The starting design was a nanobody against S-protein homolog 13 (SPH13) of Arabidopsis thaliana. Nothing was measured: all structures and effects on binding were computed.

Target sequence: GRLELKNEISGVASVRKAKLAVRCWSNEDDLGWNMLKPKQSRIWKFTTMNMWPFQKTEFRCQFRSGFGTTNEDVVTVFSVKDGFRKQCGVGGDECFWVAKRDGFYLRRIVKDGGGDSRKKYVDVLKSKWVWKW

Starting design: QVQLQESGGGLVQAGGSLRLSCAASGFTFDDYRMGWYRQAPGKEREFVATISWEGSTYYADSVKGRFTISRDNAKNTVYLQMNSLKPEDTAVYYCARVEFDTSGWKYDYWGQGTQVTVSS

Co-folded model of the target and the binder:
């Protein structure tokens, strides 16, 4: 499987406004808080496992942007659970998330239009940035 | 050097109004969220209001509907319009620059404050 989180915050006067702090973890790993610059990605490659002794794969994240945080304090960005993988598009073992100026989006890959390198996708808003003090 | 200078405080009767101003210098003002907090004697500081560089606002429940934060990026100035003032609004009011990093949200610079006193 593959999880990508990309900072596409843009349309601001300076790089400082477009930075994104992110903390992501799985059941076994907590990578702590990290800063993503504009256009920078965080990528996880992993084997999805649903058989003992391996645990179900799940990744969760928290975010801070210059515009606020996500509405839910903790966002699940990948899970092997029923229904979640369908949200990521065809195959369901690769999920791509995009932070934009107005919020946090799931980039869903929909049908490959004709089999060339041009992929069709739709960005689905998961949370607007909200300020919580 | 980053400087924030508050003004506009004073003595006012309950039910009255004041407008605070905060002049900013030494940084790119329109890159930063700005805010106001207040501190009464013997009490911890209290969040009042914050405004993003694009004008999105957020208020403490105690001041919602009475106070309005605004900014003028051309003048590098933040304002706090305080209406329907109550004796419990008596405090020193501080303007602050808001920043975040991997450890959290913080006020990284603030001014010397301006006293607001509301008499009954």

Numbering runs sequentially along each chain, not by an antibody scheme. The binder's Asp31, Glu54 and Glu99 formed salt bridges with target Lys17, Arg101, and Arg16/Lys19, respectively. CDR3 reached across target Arg64 toward Trp33, while side chains from every CDR gathered around target Trp131 and Trp133. This design was the first reference, meaning the best so far.

## Trial 1

Binder Trp105, which lay against target Arg64, Gly68 and Trp131, was swapped to Gln. Placed in the reference, this shifted predicted binding very unfavorably. No reliable pose emerged, suggesting that the large ring helped seat CDR3 in this design.

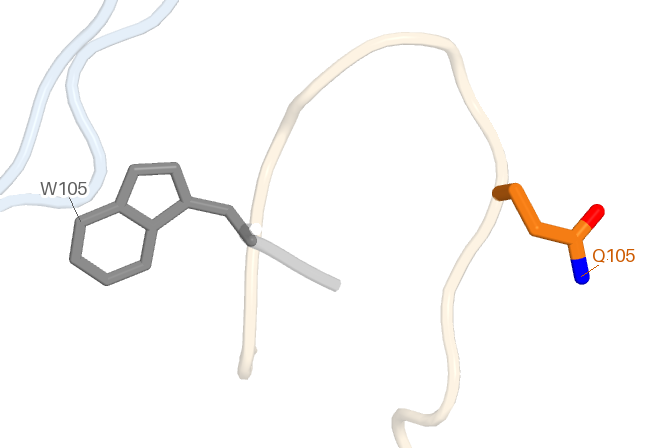
Trp105 to Gln, with the old binder overlaid on the new pose (old side chain gray, new orange, target residues blue wherever drawn). In every panel, a dashed line is a polar contact in that particular model; the discussion ignores those that don't recur across predictions.

## Trial 2

The swaps were Arg33 to Ala and Gly104 to Asp. The arginine had rested on target Trp131, and the glycine grazed target Arg64. My read of the prediction: probably no real difference, so neither was kept. Asp104 gained a salt bridge to target Arg64, perhaps offset by lost bonds to target Lys19.

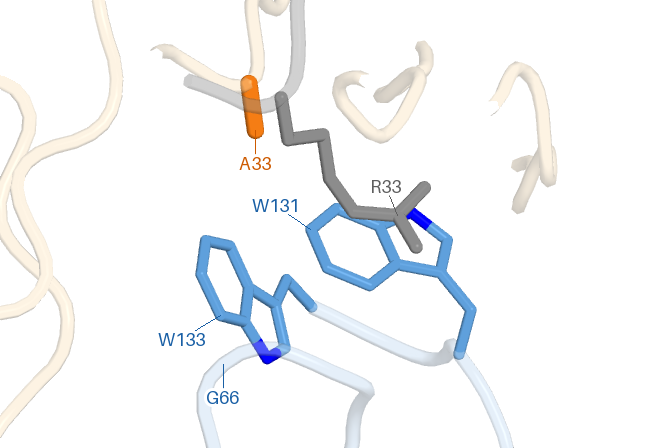
Arg33 to Ala, beside target Gly66, Trp131 and Trp133.

## Trial 3

Arg33 to Ala returned with Thr102 to Val, where threonine had touched target Trp33 and Asn34. On assessment, the binder was predicted to outperform the reference, and replaced it. Val102 also reached target Met35, and binder Ser52 and Ser56 settled against target Trp131. Closer packing may explain the gain, though neither swap was isolated.

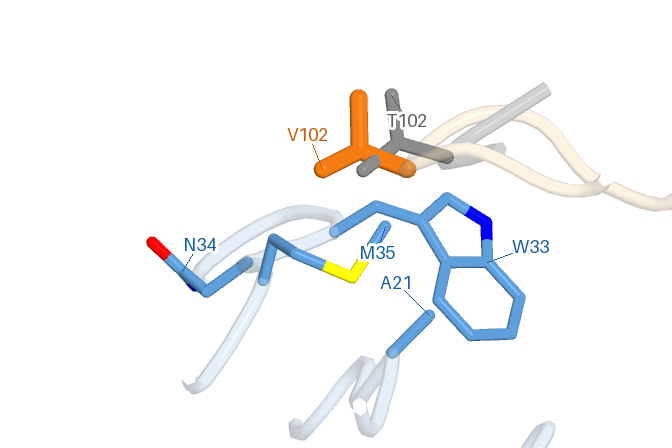
Thr102 to Val, beside target Ala21, Trp33, Asn34 and Met35.

## Trial 4

This trial combined Thr50 to Ser, Val102 to Ser and Gly104 to Asp. Thr50 had contacted target Trp131 and Trp133, Val102 covered target Trp33 through Met35, and Gly104 skimmed target Arg64. The modelled interface was plausibly less stable, and the reference stayed. Ser50 and Asp104 made polar contacts, but Ser102 hardly reached target Met35. Uncovering that largely nonpolar patch was a possible cost.

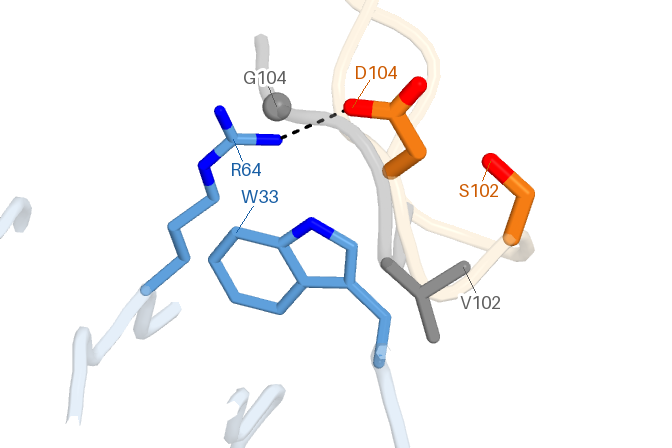
Val102 to Ser and Gly104 to Asp, overlaid on the new pose, with target Trp33 and Arg64.

## Trial 5

Thr50 to Ser, beside the target's terminal tryptophans, came with Ser103 to Thr, whose backbone had bonded to target Arg64. In the reference, these swaps left predicted binding about where it was, and were dropped. Ser50 traded packing for hydrogen bonds to target Trp131 and the Trp133 backbone. Thr103 kept its backbone bond, which needs no particular side chain.

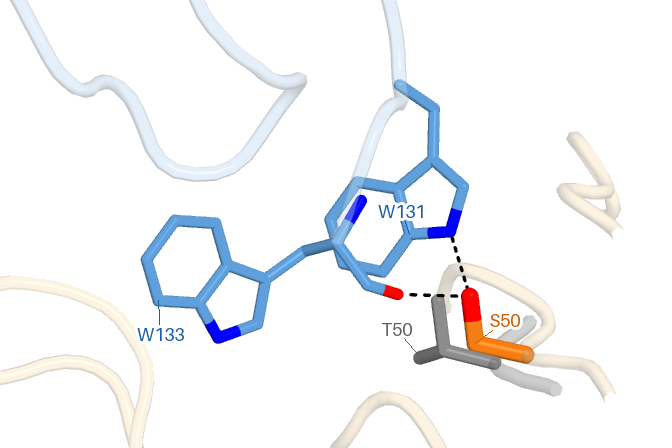
Thr50 to Ser, beside target Trp131 and Trp133.

## Trial 6

Binder Trp105, now leaning only on target Trp133, was swapped to Glu. I read this as probably no real change in predicted affinity, and the reference stood. Glu105 merely brushed target Arg64. The tryptophan's role had apparently shrunk since trial 1, which may explain why its removal was tolerated.

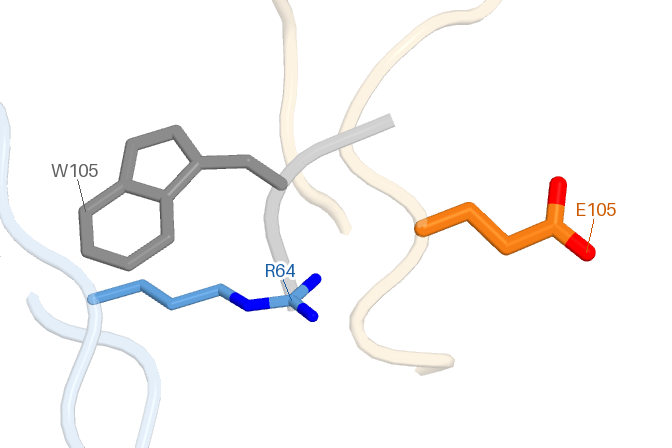
Trp105 to Glu, overlaid on the new pose, with target Arg64.

## Trial 7

The swaps were Thr50 to Ala, Val98 to Leu and Val102 to Thr. The old residues had touched target Trp131/Trp133, Trp133 and the Trp33 patch, respectively. The binder was predicted to underperform the reference and was set aside. Leu98 still met target Trp133, and the Thr102 backbone bonded to target Arg64. Ala50, small and lacking a hydroxyl, lost target Trp133, a possible cause.

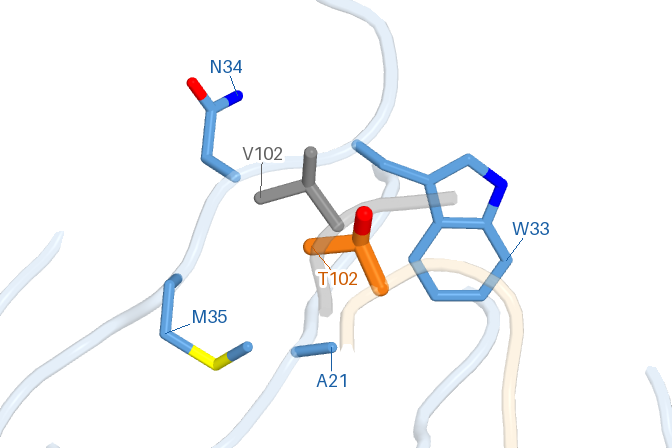
Val102 to Thr, beside target Ala21, Trp33, Asn34 and Met35.

## Trial 8

From the same reference contacts, Thr50 to Ser joined Val98 to Leu and Val102 to Thr. The computed interface was plausibly more stable, making this the new reference. Ser50 hydrogen-bonded to target Trp131 and the Trp133 backbone. Only position 50 differed from trial 7, so serine beat alanine here, probably through its hydroxyl. It had not sufficed in trials 4 and 5, so context seemed to matter.

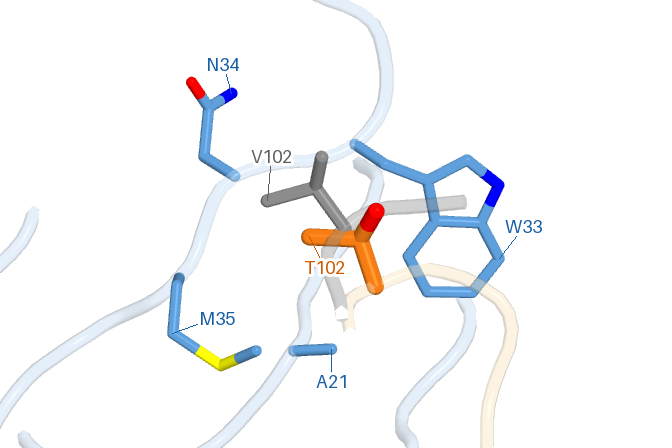
Val102 to Thr, with target Ala21 and Trp33 through Met35.

## Trial 9

Next came Ser50 to Thr, Trp53 to Tyr and Thr102 to Tyr. Ser50 had bonded to the target's terminal tryptophans, Trp53 lay on target Lys17 and Phe67, and Thr102 met target Ala21, Trp33, Met35 and Arg64. Together the swaps shifted predicted binding unfavorably and were dropped. Thr50 kept the hydrogen bonds and Tyr53 added one to target Gly66, but Tyr102 lost the backbone bond to target Arg64. No single cause could be separated.

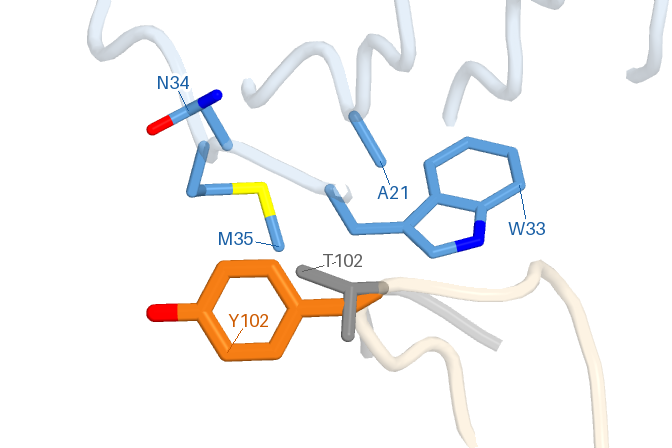
Thr102 to Tyr, beside target Ala21, Trp33, Asn34 and Met35.

## Trial 10

Trp53 to Tyr was paired with Gly104 to Asp. The tryptophan had rested on target Lys17 and Phe67, and the glycine scarcely met target Arg64 and Trp133. My read: probably a loss in predicted affinity, leaving the reference unchanged. Tyr53 kept the same partners and Asp104 paired with target Arg64, but binder Thr102 slipped off target Ala21 and Trp33. That slip or the smaller ring could have been responsible.

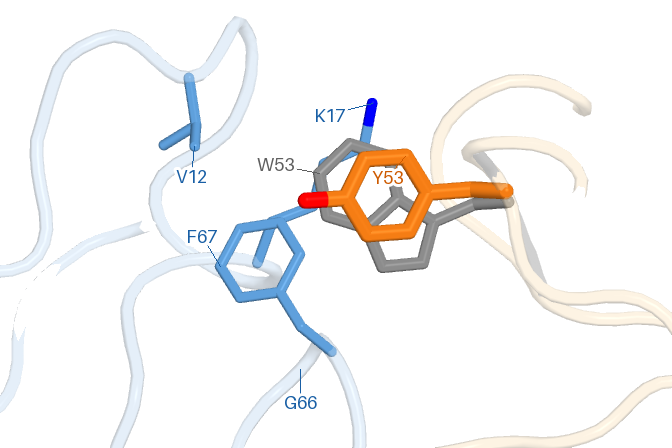
Trp53 to Tyr, beside target Val12, Lys17, Gly66 and Phe67.

## Trial 11

Ser50 to Thr was assessed alone, where serine had bonded to target Trp131 and Trp133. The binder slightly underperformed the reference in the prediction, so serine stayed. Thr50 pressed against both tryptophans but lost the bond to the target Trp133 backbone. Its extra methyl may make the hydroxyl a little harder to place, although that bond survived in trial 9.

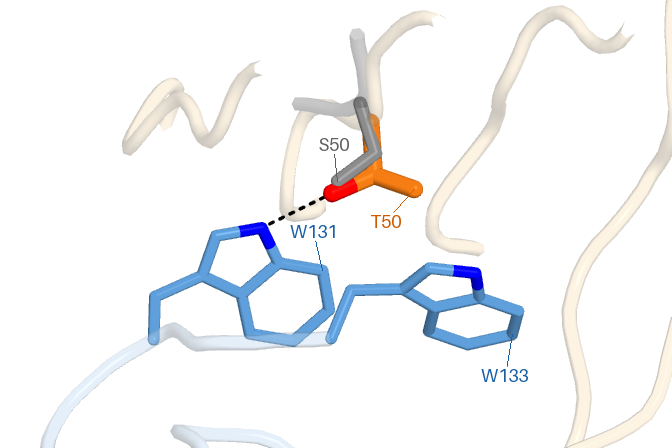
Ser50 to Thr, beside target Trp131 and Trp133.

## Trial 12

The swaps were Tyr58 to Glu, Phe100 to Ser and Trp105 to Met. Tyr58 had touched target Lys132 and Trp133; Phe100, target Lys19, Met35, Arg64 and Ser65; and Trp105, target Gly66, Trp131 and Trp133. The modelled interface was plausibly far less stable, and the reference held. The binder sat differently, with Glu58 at target Arg101 and Ser100 and Met105 near target Ala13. Losing so much aromatic surface at once probably undid the original fit.

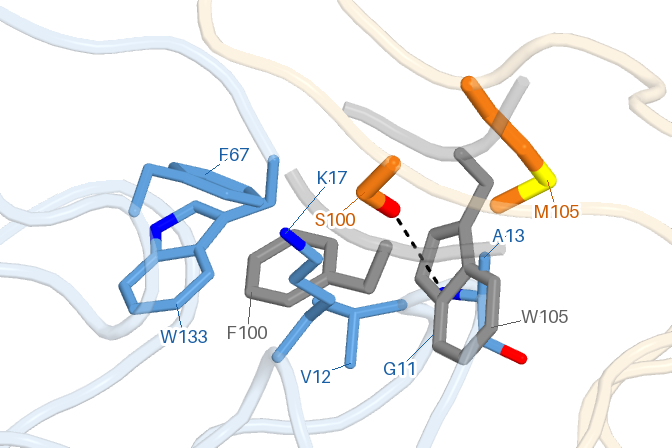
Phe100 to Ser and Trp105 to Met, overlaid on the new pose, with target Val12, Ala13, Lys17, Phe67 and Trp133.

## Trial 13

CDR3 received Thr102 to Glu, Ser103 to Thr, Gly104 to Asp and Lys106 to Thr. Thr102 had occupied the target's Trp33 patch, Ser103 and Gly104 grazed target Arg64 and Trp133, and Lys106 had no lasting partner. These swaps shifted predicted binding favorably and were carried forward. Glu102 made little contact, while Thr103 took over the patch and the backbone bond to target Arg64. Asp104 formed a salt bridge with that arginine. Holding the patch and the charge pair together may explain the gain, but no swap earned individual credit.

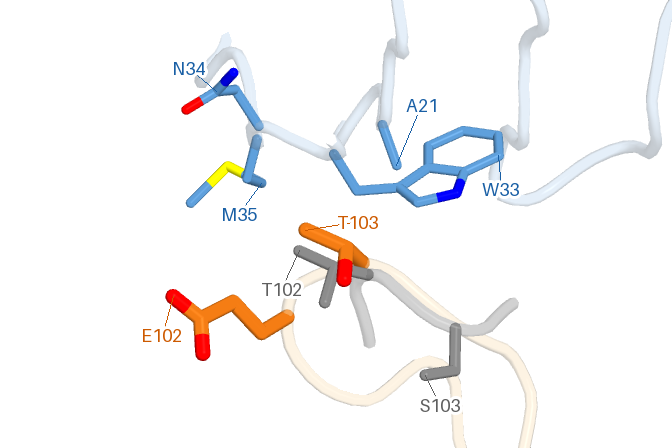
Ser103 to Thr and Thr102 to Glu, overlaid on the new pose, with target Ala21, Trp33, Asn34 and Met35.

## Trial 14

Ala33 to Phe accompanied Trp53 to Gln. The alanine had touched target Trp131, and the tryptophan target Lys17 and Gly66. I read the result as probably a large loss in predicted affinity, and neither swap was kept. With no dependable pose, contacts could not explain it. Crowding at position 33 and lost ring packing at 53 were both possible.

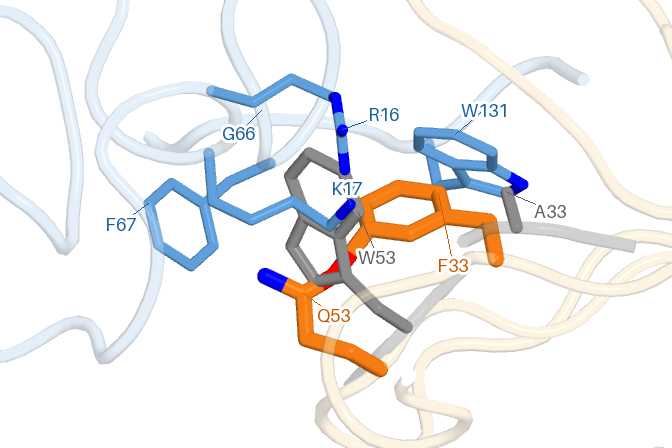
Trp53 to Gln and Ala33 to Phe, with target Arg16, Lys17, Gly66, Phe67 and Trp131.

## The resulting design

The best design came from trial 13. It was predicted to be far better than the start, with moderate confidence in its interface.

Final sequence: QVQLQESGGGLVQAGGSLRLSCAASGFTFDDYAMGWYRQAPGKEREFVASISWEGSTYYADSVKGRFTISRDNAKNTVYLQMNSLKPEDTAVYYCARLEFDETDWTYDYWGQGTQVTVSS

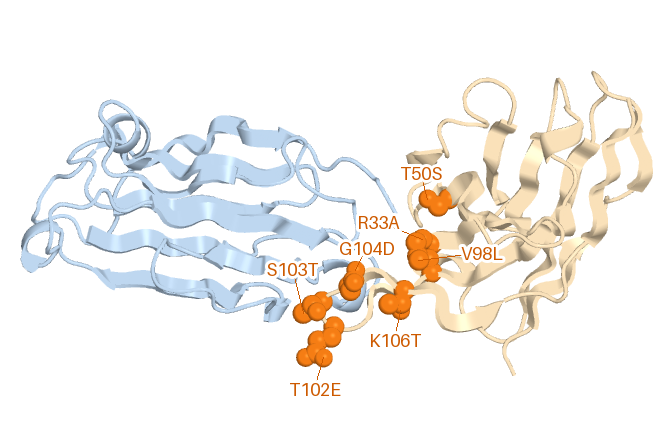
The final complex, with the target pale blue, the binder pale orange and side chains differing from the start as orange spheres.

The predictions favor a binder with acidic residues at 31, 54, 99 and 104 facing target Lys17, Arg101, Arg16 and Arg64, although the first three were never varied and Asp104 was part of only one gain. Aromatic Trp53, Tyr58, Phe100 and Trp105 carry much of the packing, with the need for Trp105 depending on context. Beside target Trp131 and Trp133, the favored combination is a small Ala33, a hydrogen-bonding Ser50 and a nonpolar Leu98. The target's Trp33 patch suits a compact branched side chain, Val or Thr at binder position 102 or Thr at 103.

The predictions disfavor Ala at 50, and combinations that uncover that patch, replace Trp53 or strip several aromatic rings at once. An added salt bridge was no guarantee of better predicted binding.